# Designing a nanobody against a Lentisphaera protein

The target is a copper amine oxidase-like N-terminal domain-containing protein from Lentisphaera.

Target sequence, possibly a single domain: MRKNILIFALLSALSFSCINTPANLKNEEGQYVARNGKVIVHLDKQATDLFYPSLKYLADDLGAQITYSSKTKLAMQGKLDKGYEVSIELEQKLKSVCEVRVYSSRHKKPNDILSNQVISELLPLLQ

Starting nanobody, numbered sequentially along the chain: QVQLVESGGGLVQTGDSLRLSCAASGRTFSIQAMGWFRQAPGKERELVAAIRRSGRFTYYADFAKGRFTISRDNAKNMLYLRMSSLKPEDTAVYYCAASRGSIIEFLPEDVDYWGQGTQVTVSS

Here is the predicted structure of the unmutated complex.
Amino acid sequence: MRKNILIFALLSALSFSCINTPANLKNEEGQYVARNGKVIVHLDKQATDLFYPSLKYLADDLGAQITYSSKTKLAMQGKLDKGYEVSIELEQKLKSVCEVRVYSSRHKKPNDILSNQVISELLPLLQ
Amino acid sequence: QVQLVESGGGLVQTGDSLRLSCAASGRTFSIQAMGWFRQAPGKERELVAAIRRSGRFTYYADFAKGRFTISRDNAKNMLYLRMSSLKPEDTAVYYCAASRGSIIEFLPEDVDYWGQGTQVTVSS
């Protein structure tokens, strides 16, 4: 299930992502760009401080039905109408660096559009 | 249960500006995103710009960036599209659209309510 996929993807991302994180690429307007439904950004923040603001964003601002949330794993998932799903994971990489990972799908297929929207709306709320 | 009525279309010259309006009525409290689509003859309907209910979040298609501005007045249930530096390729029927979902870059299949459309024709 998604927990196993997230754990596997996390280990793969850690091997090279800390030095050269491709999900930090921005378009010409300074916006992060998702690939394969995923966008990963780093913030000078504590992951534990970002959990409830991210959950509130999903529930209140995006209007998702929360289907999973865990303060221990710093992860959450929500569903929207028309087959959209979104998940957010937070991980403390260094004392001062939190990794925010967003993944979205529509009808079980990766969806860059929703992930781009989520990161563009969420990041200002976390900074 | 929501009605959308566009106005403000017409014939203009290249380089002109034009403002489209969309009046929303009915159960408008259920709308989370609104936008403008356009459709030229023989082409698919495409999103031009969109805005969330709060007004904090907007989207613009690449061809609209820098030339078009979407805005809304929730007190009057109005949606606007200000178009400047118009070109012949902007000639299309423009549709007001509303979604109960919050996706800002929504597809035509995500639209819950359509307006009737207003024609914009840009001549050389």
């Amino acid at each position: 299930m998604r927990k196993n996929i997230l754990i596997f993807a996390l280990l793969s991302a850690l091997s090279f992502s800390c030095i050269n994180t491709p999900a930090n690429l921005k378009n010409e307007e300074g916006q992060y760009v998702a690939r394969n439904g995923k966008v990963i950004v780093h913030l000078d923040k504590q992951a534990t401080d970002l959990f409830y603001p991210s959950l509130k964003y999903l529930a209140d601002d995006l209007g998702a039905q929360i289907t999973y949330s865990s303060k221990t794993k710093l992860a959450m998932q929500g569903k929207l109408d028309k087959g959209y799903e979104v998940s957010i994971e937070l991980e403390q990489k260094l004392k001062s660096v939190c990794e925010v990972r967003v993944y979205s799908s529509r009808h079980k297929k990766p969806n860059d559009i929703l992930s781009n929207q989520v990161i563009s709306e969420l990041l200002p709320l976390l900074q | 249960q929501v009605q959308l009525v566009e106005s403000g279309g017409g014939l203009v010259q290249t380089g002109d500006s034009l403002r489209l309006s969309c009046a929303a009525s009915g159960r408008t409290f259920s709308i989370q995103a609104m936008g403008w689509f356009r459709q030229a003859p023989g082409k698919e309907r495409e999103l031009v710009a969109a805005i969330r209910r709060s007004g904090r979040f907007t989207y613009y298609a690449d061809f609209a960036k820098g030339r078009f501005t979407i805005s809304r007045d929730n007190a009057k249930n109005m949606l606007y599209l200000r178009m400047s530096s118009l070109k012949p390729e902007d000639t299309a029927v423009y549709y007001c659209a509303a979604s109960r979902g919050s996706i800002i870059e929504f597809l035509p299949e995500d639209v819950d309510y359509w307006g009737q459309g207003t024609q914009v024709t840009v001549s050389s």

Every structure and binding effect described here is a computed prediction, and none has been measured.

## Step 1: G101S

What happens when the nanobody's Gly101, in CDR3, gains a small polar side chain?

Result: G101S is predicted to improve binding, and this design becomes the parent for the next step. Glycine makes no stable contact, whereas serine grazes the target's Asp81 and Tyr84. Binder Ile103 also settles against target Ile113, and binder Asp110 against target Tyr84. Serine is less flexible than glycine, so it may help by steadying the loop.

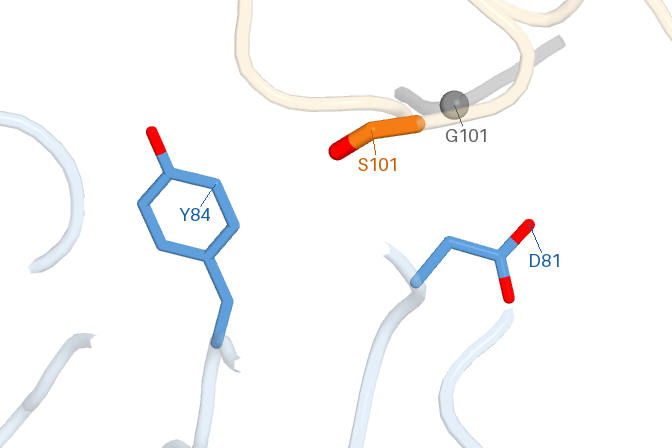
G101S beside target Asp81 and Tyr84, with the old side chain gray, the new one orange and target residues blue. Here and below, any dashes link polar atoms that lie close in one sampled model; the text follows the consensus of the predictions, so the two can differ.

## Step 2: L107P + D112H

How does CDR3 respond to proline at 107 and histidine at 112?

Result: The pair is predicted to impair binding severely. Binder Asp112 forms a salt bridge with target Lys82, but the mostly neutral histidine only brushes Lys82 and Asp81. At binder position 107, a faint contact with target Arg106 gives way to one with Tyr84. The lost charge and proline's backbone constraint could both contribute.

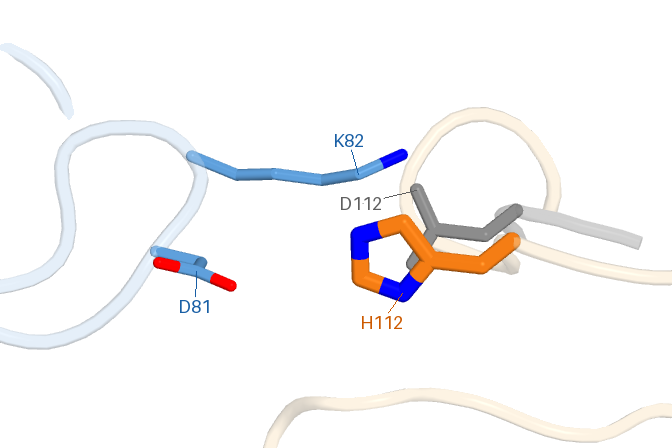
D112H with target Asp81 and Lys82.

## Step 3: F57N + D110Q

What if amides replace the binder's Phe57 in CDR2 and Asp110 in CDR3?

Result: Impaired binding is predicted, so the parent stays. Asn57 still lies against target Glu121 and adds a hydrogen bond to it. Gln110 keeps the hydrogen bond to target Tyr84 and adds a backbone one to Lys82, but cannot form aspartate's salt bridge with Arg106. Binder Glu109 loses its bridge to that arginine too. The new hydrogen bonds may not repay the lost charge pairing.

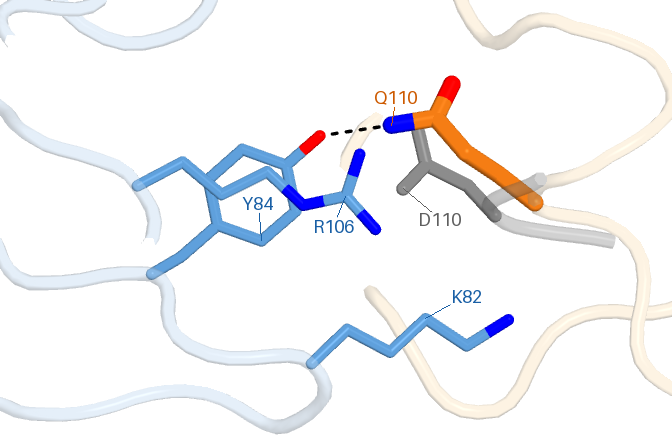
D110Q with target Lys82, Tyr84 and Arg106.

## Step 4: I104V

Does it matter if the binder's Ile104, in CDR3, loses one carbon?

Result: I104V is predicted to impair binding. Both residues rest against target Gln117 and hydrogen-bond to it through their backbone, so the local contacts do not explain the difference. Elsewhere, some contacts form, while salt bridges from binder Lys65 and Glu109 to target Glu29 and Arg106, respectively, disappear. The cost may be indirect.

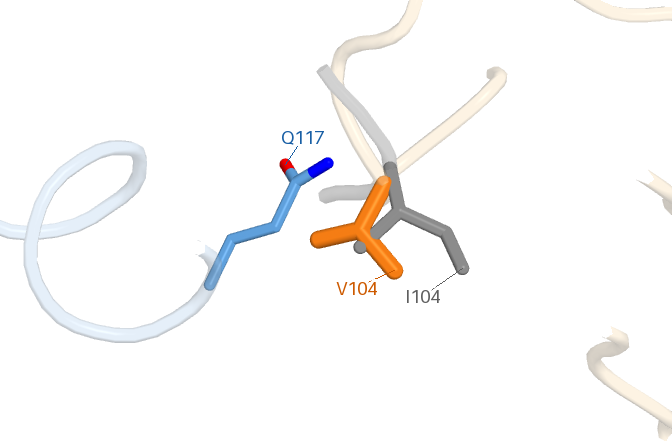
I104V with target Gln117.

## Step 5: F57L + S102M

Suppose the binder takes leucine at 57 in CDR2 and methionine at 102 in CDR3. What follows?

Result: Together they are predicted to impair binding greatly. In the parent, Phe57 leans on target Glu121, while Ser102 sits against target Leu62 and hydrogen-bonds to its backbone. Methionine lacks serine's hydroxyl and leucine lacks the flat ring, but the mutant cannot be placed reliably on the target, so the cause remains open.

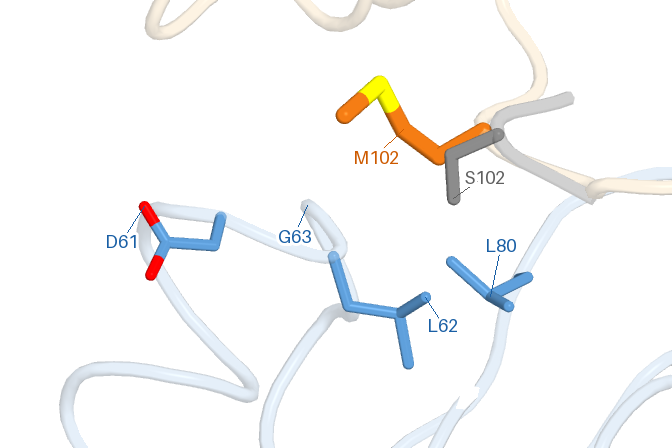
S102M with target Asp61, Leu62, Gly63 and Leu80.

## Step 6: F57H + D112E

What about a different ring at binder position 57 and a longer acid at 112?

Result: These mutations are predicted to impair binding. His57 keeps contact with target Glu121 and also reaches Gln117. Glu112 retains the negative charge yet loses the salt bridge to target Lys82, and binder Asp110 lets go of target Tyr84. Side-chain length may matter at 112, although the histidine could share responsibility.

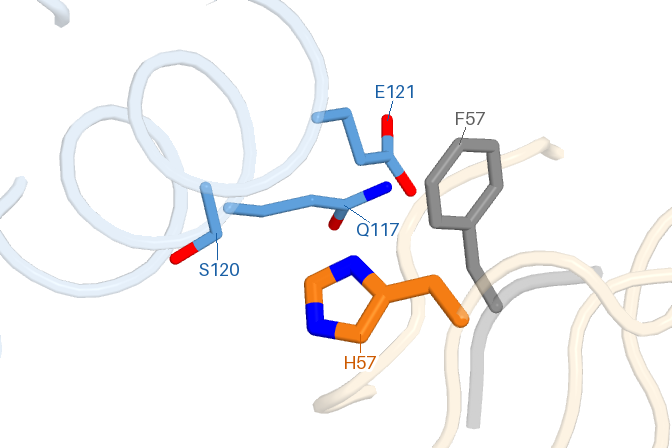
F57H with target Gln117, Ser120 and Glu121.

## Step 7: R52N + R56K

How does the design fare when two CDR2 arginines become asparagine and lysine?

Result: The prediction is strongly impaired binding. Binder Arg52 forms a salt bridge with target Glu121 and a hydrogen bond to the backbone of Asp61, while Asn52 manages only a hydrogen bond to Glu121. Lys56 loses arginine's glancing contact with target Leu125. The nanobody shifts, and its Ser102 no longer nestles against target Leu62, suggesting that the original side chains help hold the parent's orientation.

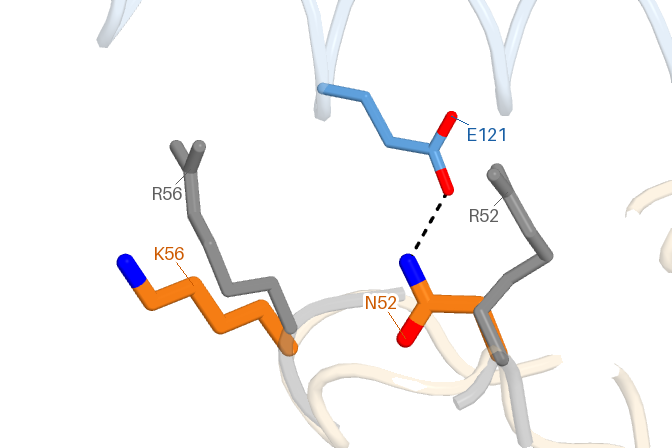
R52N + R56K with target Glu121, the old binder overlaid on the new pose.

## Step 8: R52L

And if binder Arg52 alone changes, to hydrophobic leucine?

Result: R52L is predicted to impair binding. Leucine can make neither of arginine's polar interactions and only skims target Gln117 and Glu121. The nanobody shifts, its Phe57 moving from target Glu121 to Gln117 and its framework Lys65 losing the salt bridge to target Glu29. The new contacts apparently fall short of replacing the old.

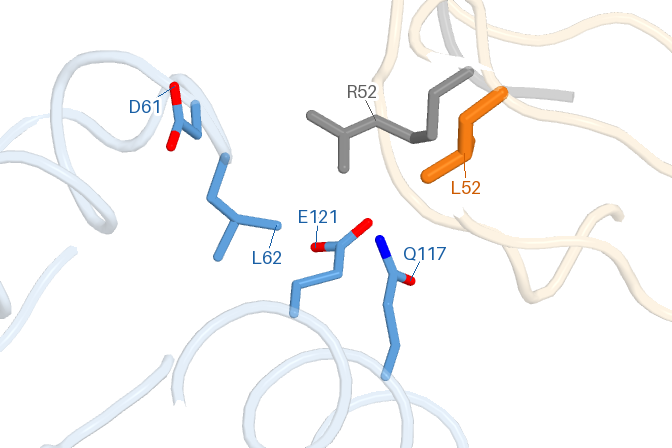
R52L with target Asp61, Leu62, Gln117 and Glu121.

## Step 9: S99V + D110T

What do two branched residues in CDR3, valine at 99 and threonine at 110, bring?

Result: They are predicted to impair binding sharply. Position 99 has no lasting target contact in either form. Binder Asp110 engages target Tyr84 and Arg106, whereas the neutral threonine merely grazes Lys82, and binder Glu109 also loses its salt bridge to target Arg106. Disruption of this polar cluster is a plausible cause, though valine might also disturb the loop.

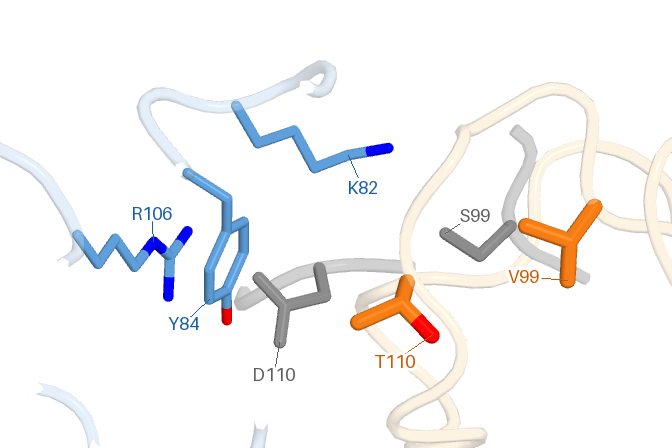
S99V + D110T with target Lys82, Tyr84 and Arg106.

## Step 10: D112L

What is the effect of leucine in place of binder Asp112, with no other mutation?

Result: The mutation is predicted to impair binding. The salt bridge to target Lys82 goes, and leucine finds no stable partner. In a shifted pose, binder Asp110 pairs with that lysine instead, while binder Glu109 loses target Arg106. This single mutation supports a role for Asp112 in the parent, probably through its charge.

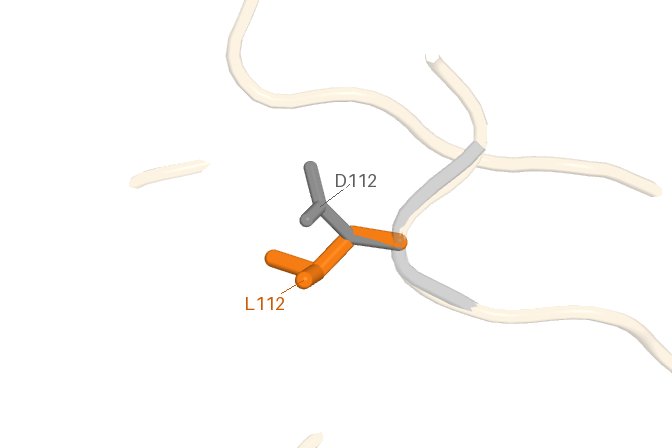
D112L, the old binder overlaid on the new pose, with no target residue near enough to draw.

## Step 11: D110E + D112R

What comes of lengthening the acid at binder position 110 while reversing the charge at 112?

Result: A large impairment of binding is predicted. No trustworthy arrangement of the complex emerges, so the new contacts are unknown. The parent's two aspartates pair with target Arg106 and Lys82. Arginine could be repelled by that positive patch, and glutamate may fit it less well than aspartate.

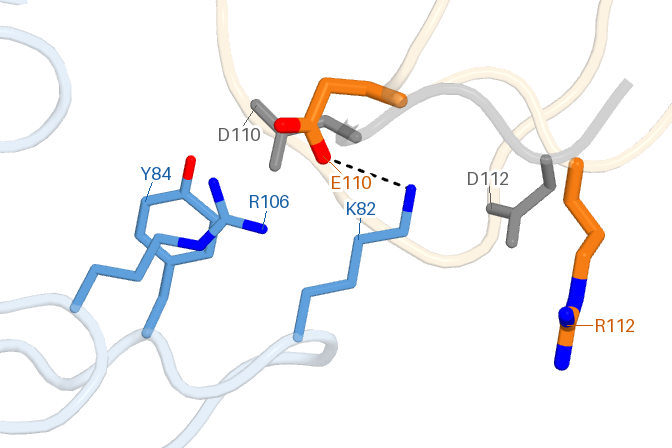
D110E + D112R with target Lys82, Tyr84 and Arg106.

## Step 12: R52K + D112N

How do close chemical relatives behave, with lysine for binder Arg52 and asparagine for Asp112?

Result: This combination is predicted to impair binding heavily, and the nanobody's placement is too uncertain to read contacts. Lysine keeps the charge but lacks the forked head with which arginine can reach both target Asp61 and Glu121. Asparagine keeps aspartate's shape but cannot form a salt bridge with target Lys82. Either difference could matter.

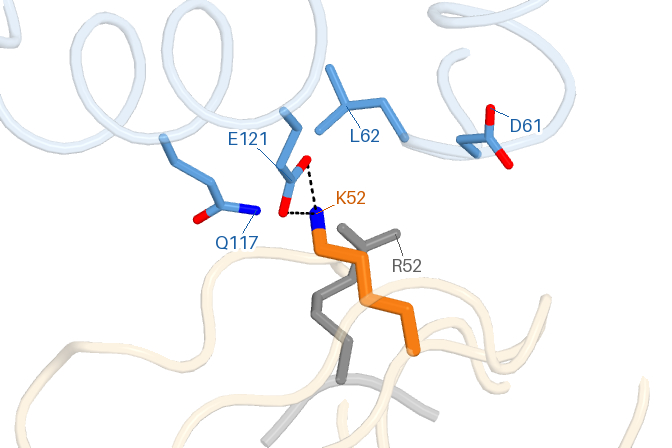
R52K with target Asp61, Leu62, Gln117 and Glu121.

## Step 13: S101R + D110N

What if CDR3 becomes more positive, gaining arginine at 101 and a neutral amide at 110?

Result: Predicted binding is greatly impaired, with no dependable structure of the complex. In the parent, Ser101 lies lightly against target Asp81 and Tyr84, and Asp110 pairs with target Arg106. Added bulk, a lost salt bridge and extra positive charge near the target's basic residues are all possible reasons.

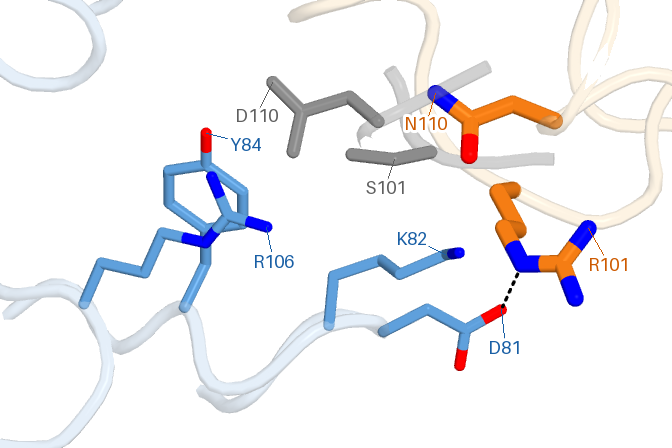
S101R + D110N with target Asp81, Lys82, Tyr84 and Arg106.

## Step 14: R52I

How does isoleucine compare with arginine at binder position 52?

Result: R52I is predicted to impair binding. Arginine's bonds to target Asp61 and Glu121 give way to faint contacts with Gln117 and Glu121. As the nanobody shifts, its Phe57 leaves target Glu121 for Asn116, Gln117 and Ser120, and its Ser102 loses its close fit against target Leu62. As with leucine, the rearrangement seems insufficient to cover the losses.

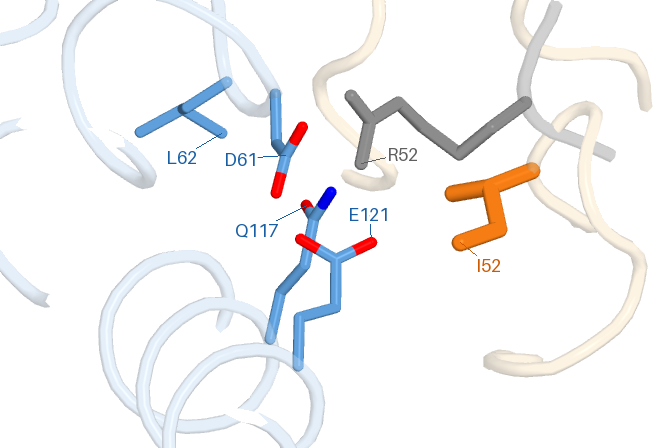
R52I with target Asp61, Leu62, Gln117 and Glu121.

## Step 15: E105R

What does a charge reversal at the binder's Glu105, in CDR3, do?

Result: Predicted binding is essentially unchanged, and the parent is kept. Glutamate rests on target Ile113, whereas arginine lies along Asn116 and Gln117, with a hydrogen bond to Ser120 and a backbone one to Gln117. Meanwhile, binder Ser102 loses its own bond to target Gln117 and its packing against Leu62. Gains and losses appear to cancel.

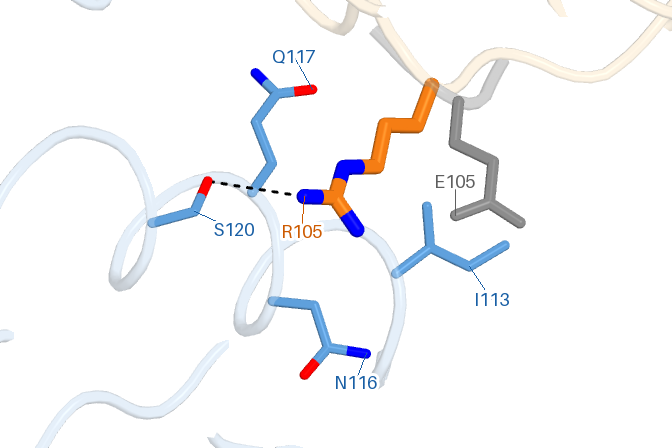
E105R with target Ile113, Asn116, Gln117 and Ser120.

## Step 16: R52S + F106Q

What happens with serine at 52 in CDR2 and glutamine at 106 in CDR3?

Result: The pair is predicted to improve binding greatly, and both mutations enter the parent. Ser52 gives up arginine's bonds and only brushes target Gln117 and Glu121. Where Phe106 has no stable contact, however, Gln106 fits against target Tyr84 and Ile113 and hydrogen-bonds to Asn111. The pose shifts, carrying binder Phe57 onto target Asn116, Gln117 and Ser120.

Phe57 makes the same move with R52I, so that alone is unlikely to explain the gain. Glutamine's mix of packing and hydrogen bonding is a candidate, and the small serine may ease the shift, but neither mutation is tested alone.

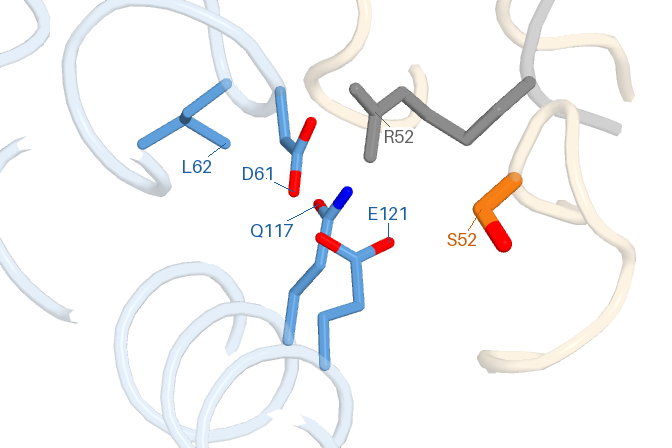
R52S with target Asp61, Leu62, Gln117 and Glu121.

## Step 17: S52T + S102R

What if two binder serines grow, to threonine at 52 and arginine at 102?

Result: Improved binding is predicted, and both mutations carry forward. Thr52, with its extra methyl group, sits more fully against target Gln117, although binder Ile104 loses its packing there. Arg102 still lies against target Leu62 and keeps the backbone bond to Gln117, but now hydrogen-bonds to the backbone of Asp60 instead of Leu62. Its reach and charge may suit this acidic stretch, though the two contributions cannot be separated.

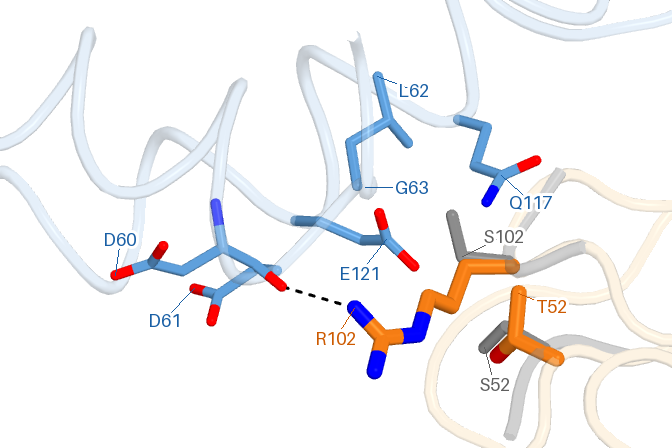
S52T + S102R with target Asp60, Asp61, Leu62, Gly63, Gln117 and Glu121.

## Step 18: Q106V

How does a compact, nonpolar valine compare with glutamine at binder position 106?

Result: Q106V is predicted to impair binding and is not kept. Valine retains contact with target Ile113 but loses Tyr84 and the hydrogen bond to Asn111. Salt bridges also rearrange, with binder Asp110 replacing Glu109 at target Arg106 and binder Glu105 pairing with target Lys82. The comparison suggests that glutamine's length and polar tip are useful here.

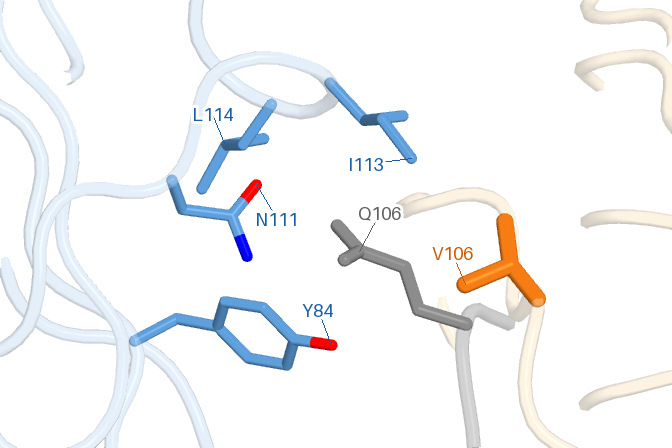
Q106V with target Tyr84, Asn111, Ile113 and Leu114.

## The final design

The best design is the one from step 17. It carries R52T + G101S + S102R + F106Q and is predicted to bind far better than the starting nanobody, with a confidently modelled interface.

Final sequence: QVQLVESGGGLVQTGDSLRLSCAASGRTFSIQAMGWFRQAPGKERELVAAITRSGRFTYYADFAKGRFTISRDNAKNMLYLRMSSLKPEDTAVYYCAASRSRIIEQLPEDVDYWGQGTQVTVSS

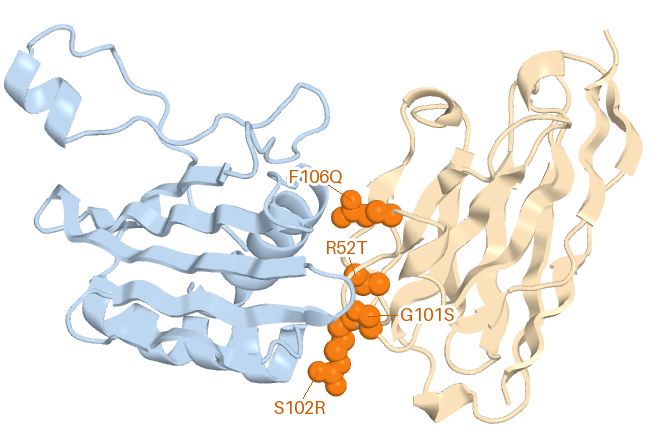
The whole final complex, with the target pale blue, the binder pale orange and side chains that differ from the start as orange spheres.

## What does this target want from a binder?

The predictions favor an interface carried mainly by CDR3, with a hydrophobic center. Binder Ile103 lies against target Leu62, Leu80, Tyr84 and Leu114. Binder Ile104 meets target Ile113 and makes a backbone hydrogen bond to Gln117.

Around that center, they favor polar side chains of suitable reach: serine over glycine at binder position 101, glutamine at 106 for target Asn111, and arginine at 102 for the backbone of target Asp60, the last tested only alongside Thr52. Acids suit the end of the loop, where binder Glu109 pairs with target Arg106 and binder Asp110 hydrogen-bonds to target Tyr84.

In CDR2, the favored design lays Thr52 and the aromatic Phe57 and Tyr59 along the target helix bearing Ile113, Asn116 and Gln117. Binder position 52 depends on context: arginine outperforms leucine and isoleucine in the earlier parent, while small hydroxyl residues work alongside Gln106.

The predictions disfavor valine at binder positions 104 and 106. They also disfavor replacing Asp112 in the earlier pose, although it is not among the final contacts. Every design that replaces binder Phe57 or Asp110 fares worse too, always with a second mutation present, so keeping that ring and that short acid is the cautious choice.